The target was a putative pyruvate, phosphate dikinase regulatory protein from Actinomycetota.

Target sequence: MKDVVELHVVSDSTGETAARLSEAVERQFPDQRFELVRHPRITSVDDVQLSAARARGRRAVVLYTLVDPEFREAMRTLCKRYRLHYCDLLGHPIDAVARVSGLPARMEPGARPVLDSSYFKRMAAIEFAVRFDDGVAAHGLKNADIVLVGVSRSSKTPLSIYLGYLGYKTANVPIVSGIEPPAEIFELDPAKIVGLTIDAETLAEIRSERARGMRGSRRRYTDLEEIYEELEQAAAVHRRLGCAVIEVSNLAIEETARRIIRIVEERRLETRPARAAKK

Starting binder: QEEKKEKRKELIEEKEELEEIFMKIFKLLLKILAEFIRKYKKVGDDDDEDDEEAEEEMTEFLQILMKLFDFFMSIFMEFMRELEEEMEEQQ

Predicted structure:
């Protein structure tokens, strides 16, 4: 029988977030038993000391969501002193936002988050991108804000997640040699579709690094003649779609995303009635 | 010239590995979100009299989860930018 690992969740609020993340961690270790130990409503450094003391000497990991920097520092110091494994689930995101914004964070325990439409839009867009990556969204192309069309390893997957993070429901449609693209894509507004192309040599380099762990398919995946055929088929599909095409061979994901957004927005405006310009 | 080709190959390997790791992280965070939403809908149907406390927990969870997405996305984009800049120097 394996000994139990205690997951100590320490929070200046309910601790529910840390507990839910702990459950996800537990699912990654199916052969290990875990016990959740909650320390909610931390309001003082003494409370932090008590929670760390209860974990001391046990087979434990301390997970904490403490907003107050004094509480975070006390927890970190005590965990180091007691040789406890620990994770600060909240301090790093707060510090990152403070650095980017140039604004101090609110230092209130359980500060009520403002749930506006941007949060729900971003979460829905990220979920959309992941569902298409898993092949679950069989009829979701019409719901996409952006549809990316290109050959395997043309950077569609990380790009679609990043576009989702920016709030754009993004679908990936791979062009596979010998397989007709879904008929649904040809019914979409071309302004939503962006073709991705990559030079053959760059694609061969990317695919050969992936093929090191693959058996049986290495030759087809990296064969330049087959790569050229795939790229020509993709180009033909792009021409039939009438979509804009971006070459991504040496383009950063951030720059690629900016170009995609600009193209989609500009082509949307082209399909609208012109408005009188102000002088 | 040959040193530049070898370094470029190493950077491509690092880029692919980084993409794989972060895709696994993002998928894990989305699985956590999906499980939470599923549980929240079931609790809301059964415990209408305590809806204010449940809404508070849902709001807090979503805020922290989105902050985790922001954190990992920020780290991923920083590393990708550094790798892409190094790859550009090897051309």

Every structure and outcome here reflects a computed view of the interface rather than a laboratory measurement.

The first mutant, carrying the binder replacements F61→V and F76→S, came out far behind the starting design in the prediction. Both sites lay in helix 2, where F76 had rested against target I253 and F61 had no consistent partner. The mutant could not be placed reliably on the target. Losing large aromatic side chains may have disrupted the interface or the binder's own packing. The starting design remained the template, the best design so far.

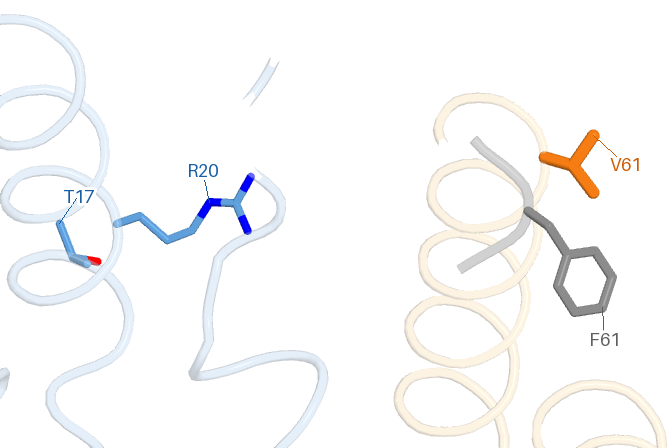
F61→V is shown with target T17 and R20, with the old side chain gray, the new one orange and target residues blue. The close-ups each come from a single predicted structure, whose polar contacts are dashed; some don't hold up in repeat predictions, and the text doesn't count them.

With E16→L and M77→L, predicted affinity rose, and this mutant became the template. In helix 1, E16 had formed salt bridges with target R153 and R210, whereas leucine lay against target I206 and E209. L77 kept target Y162 and E254 but lost I253. The binder shifted, and its E19 gained a hydrogen bond to target S155. Nonpolar packing may have outweighed the lost salt bridges, although neither replacement was tested alone.

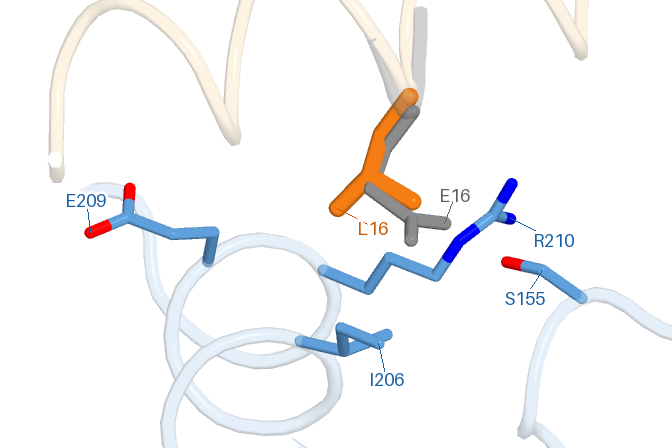
E16→L is shown with target S155, I206, E209 and R210, the old binder overlaid on the new pose.

E56→Q, L68→F and E86→D were together expected to hurt and were dropped. None of these helix 2 positions had consistently touched the target, and afterward only Q56 grazed it, at R112. The cost may have come from a shift that separated binder I12, L16 and E19 from target E205, I206 and S155, respectively, despite gains elsewhere.

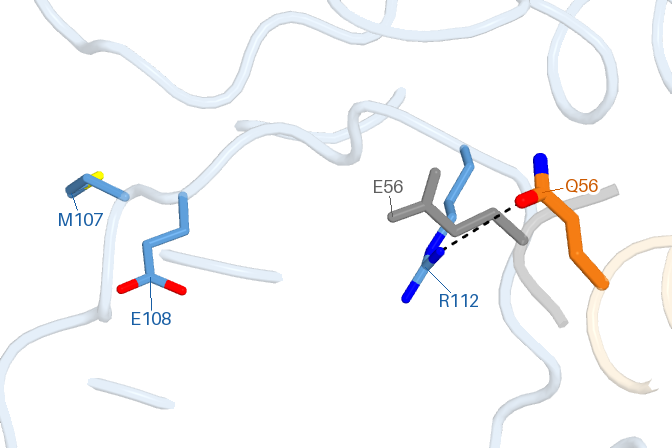
E56→Q is shown with target M107, E108 and R112.

L65→I and E82→A left predicted affinity about level, so the template stayed. Neither original helix 2 residue had a regular target partner, and I65 merely brushed target M123, consistent with little change.

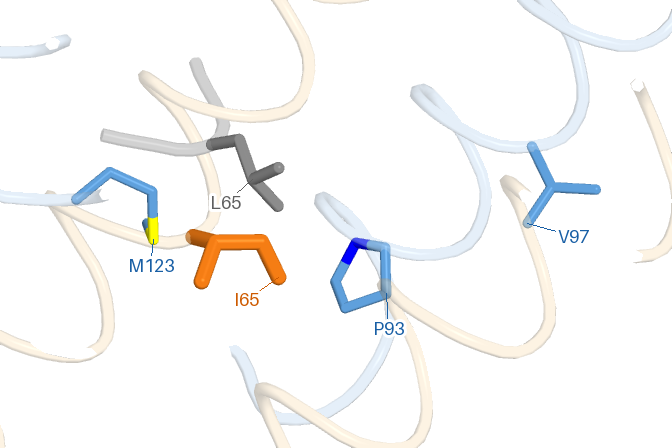
L65→I is shown with target P93, V97 and M123.

The predicted effect of L30→F, F79→W and L83→Q was negative, and they were set aside. In helix 1, L30 had sat against target I126 and V130; the larger ring kept I126 but exchanged V130 for M123 and E127. Binder positions 79 and 83 made no lasting contact before or after. With binder I37 and K41 also reaching target F120, the contacts did not explain the decline.

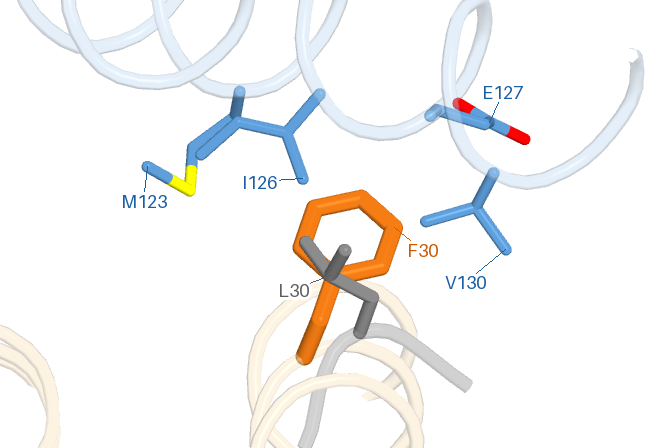
L30→F is shown with target M123, I126, E127 and V130.

A mutant combining F61→W and F79→Y came out behind in the prediction and was not kept. Neither position engaged the target in either form. The binder shifted, but no direct contact accounted for the result.

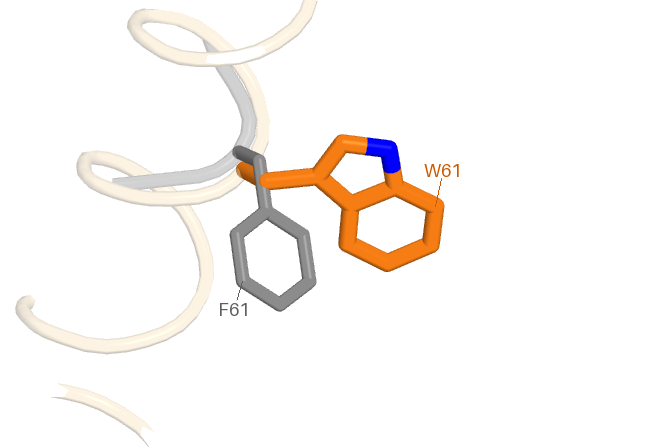
F61→W is shown with the old binder overlaid on the new pose and no target residue near enough to draw.

E13→R and I32→W, both in helix 1, were expected to help and entered the template. I32 had lacked a target partner, while tryptophan reached target I94, plausibly covering more nonpolar surface. Binder position 13 traded one like-charge neighbor, target E209, for another, R212, which it also leaned against. Binder F26 regained target I161. The replacements' contributions could not be separated.

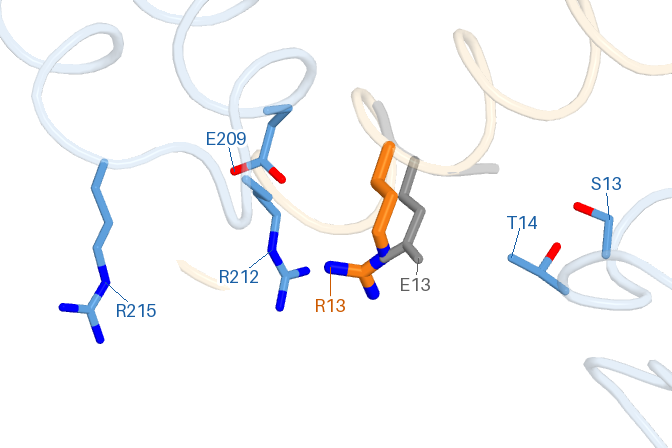
E13→R is shown with target S13, T14, E209, R212 and R215.

Predicted affinity fell sharply with D70→S, L77→Y and E82→A, leaving the template unchanged. S70 kept the hydrogen bond to target Y165 but lost the salt bridge to R122. A82 lost a bridge that E82 had by now formed with target R20. Y77 kept target Y162, swapped E254 for I253 and hydrogen-bonded to the P158 backbone. Tyrosine's bulk, perhaps combined with the lost charge pairs, may have been responsible.

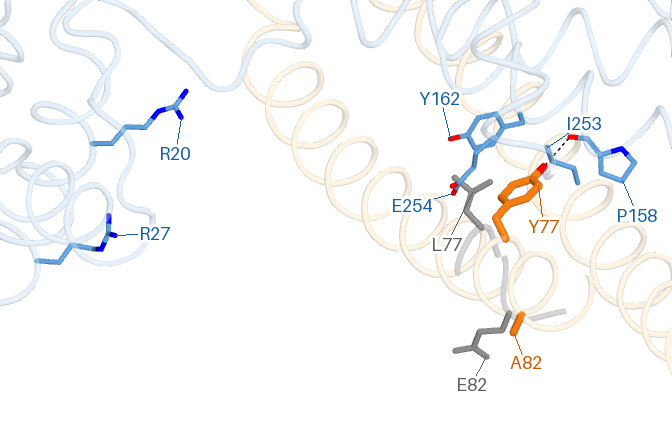
L77→Y and E82→A are shown with target R20, R27, P158, Y162, I253 and E254.

R8→H and E19→L made little predicted difference and were not adopted. In helix 1, histidine lost arginine's salt bridge to target E205, while L19 stayed against target P158 but could not hydrogen-bond to S155. New packing elsewhere, including binder M23 against target P158, may have compensated.

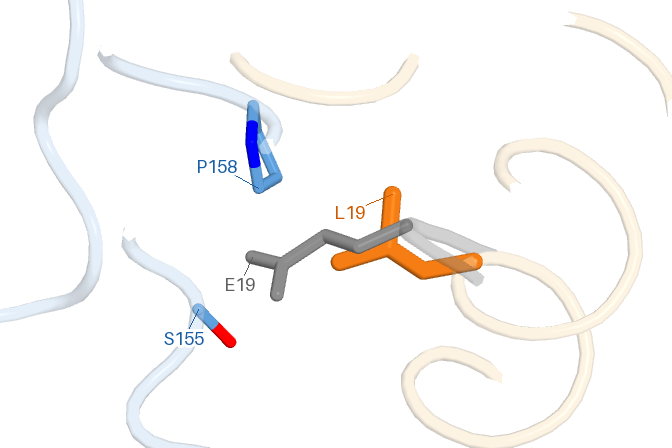
E19→L is shown with target S155 and P158, the old binder overlaid on the new pose.

The mutant with Y40→W, M80→N and E84→M came out ahead in the prediction and became the template. M80 had no stable contact by then, whereas N80 met target I253 and hydrogen-bonded to its backbone. E84 had touched target A252, and the flexible, nonpolar methionine spread across N250, L251 and A252. Binder position 40 stayed unengaged, suggesting, without proving, that the helix 2 replacements mattered more.

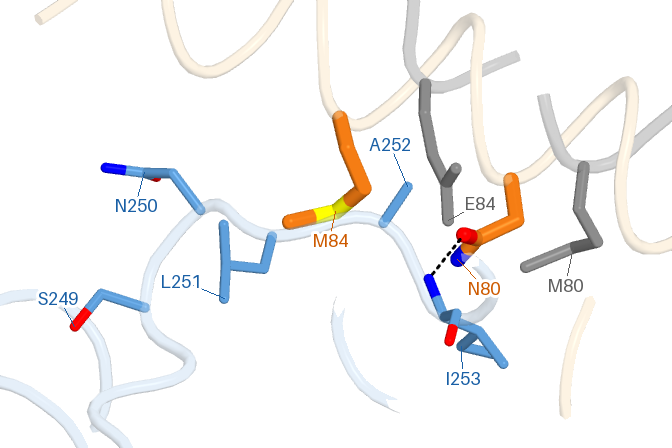
E84→M and M80→N are shown with target S249, N250, L251, A252 and I253.

For L33→M and A34→R, the predicted effect was positive, and both were carried forward. In helix 1, M33 lay against target M123 as leucine had. Alanine had no partner, but R34 formed a salt bridge with target E127. That pairing was a plausible contributor, although the shifted binder also brought its E56 and E60 to target R112 and P113.

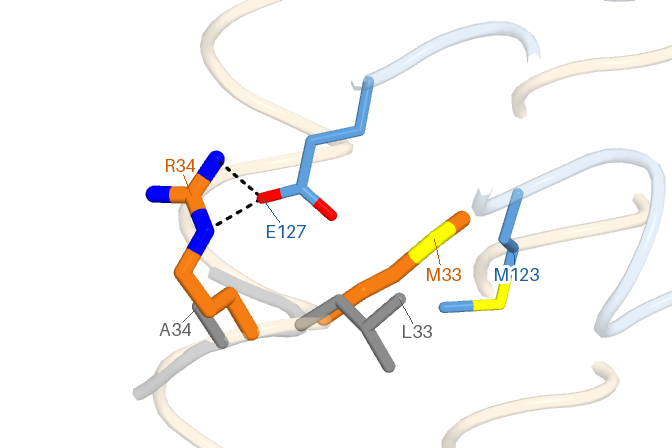
L33→M and A34→R are shown with target M123 and E127, the old binder overlaid on the new pose.

E3→A, R38→D, M66→W and E88→R raised predicted affinity, and all joined the template. In helix 2, M66 had been touching only target Y119, while the broad tryptophan ring also covered R122, M123, I126 and Y165. Unlike the unengaged E88, R88 lay along target N250 and hydrogen-bonded to its backbone. Binder positions 3 and 38 had no steady partners in either form. Fuller packing and the new bond may both have helped.

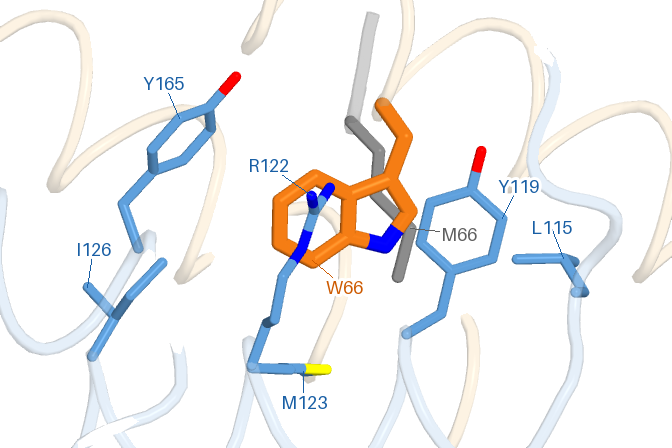
M66→W is shown with target L115, Y119, R122, M123, I126 and Y165.

I12→W, Q63→N, D70→N and R88→M came out roughly even in the prediction, so the template stood. In helix 1, W12 kept target T202 and I206, lost E205 and added I198 and S249. N63 only skimmed target L115, where glutamine had packed. N70 lost the salt bridge to target R122, M88 lost the hydrogen bond to target N250, and binder R8 lost polar contacts. Either the added packing offset these losses or those bonds contributed little.

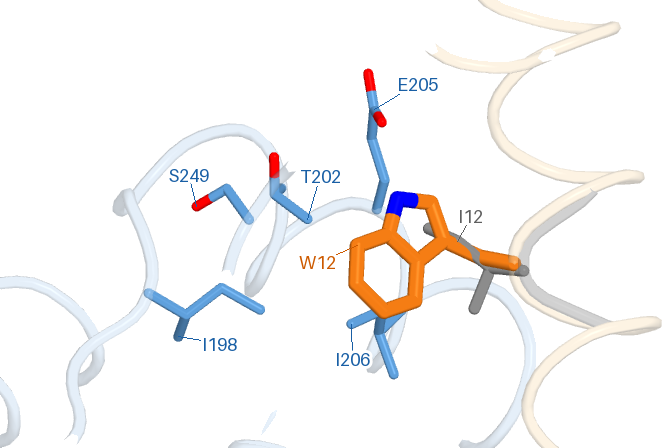
I12→W is shown with target I198, T202, E205, I206 and S249.

K15→R, I21→Y, R34→P and F79→V were expected to hurt greatly and were discarded. In helix 1, R15 lost lysine's hydrogen bond to target S155, and Y21 only grazed target T65, where isoleucine had fitted against T17 and T65. P34 gave up target M123 and E127, and in helix 2, V79 lost target R20. Proline, which interrupts helical hydrogen bonding, was a likely contributor but was not tested alone.

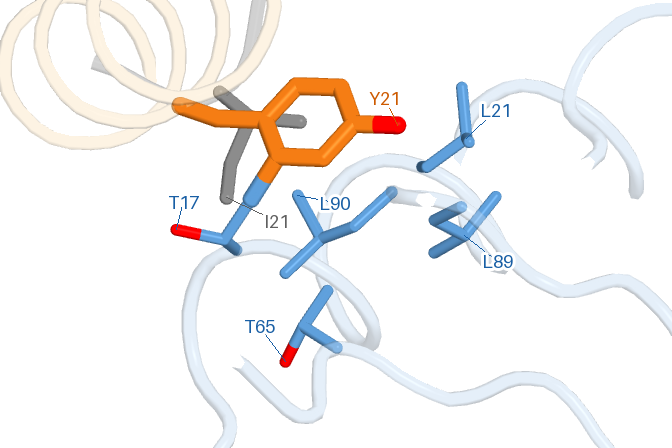
I21→Y is shown with target T17, L21, T65, L89 and L90.

The best design overall carried E3→A, E13→R, E16→L, I32→W, L33→M, A34→R, R38→D, Y40→W, M66→W, M77→L, M80→N, E84→M and E88→R. It came out far ahead of the start in the prediction, with a confidently modelled interface.

Final binder: QEAKKEKRKELIREKLELEEIFMKIFKLLLKWMREFIDKWKKVGDDDDEDDEEAEEEMTEFLQILWKLFDFFMSIFLEFNRELMEEMREQQ

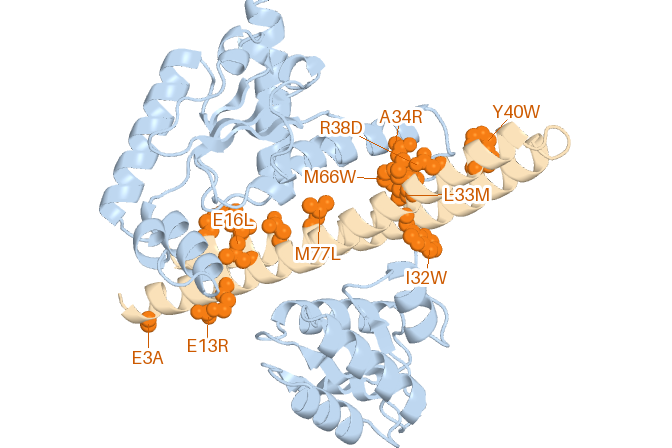
The whole final complex is shown with the target pale blue, the binder pale orange and side chains differing from the start as orange spheres.

The predictions favored broad nonpolar coverage from both helices, although grouped replacements left individual contributions uncertain. The favored binder placed large aromatics, W32 and W66, against target H92 and I94 and the patch around Y119, M123 and I126, respectively. Aliphatic side chains suited other sites: binder L16 on target I206, L30 on I126, L77 on Y162 and M84 on the N250–A252 loop. Binder F76 retained its place on target I253.

Around this packing, the predictions favored matched polar groups: binder R34 with target E127, D70 with R122 and Y165, and N80 and R88 with the backbone of I253 and N250. Some such bonds were lost without a net predicted cost. The predictions disfavored combinations that shrank binder F61 and F76, put aromatics at positions 30 or 77, replaced F79 or introduced proline into helix 1.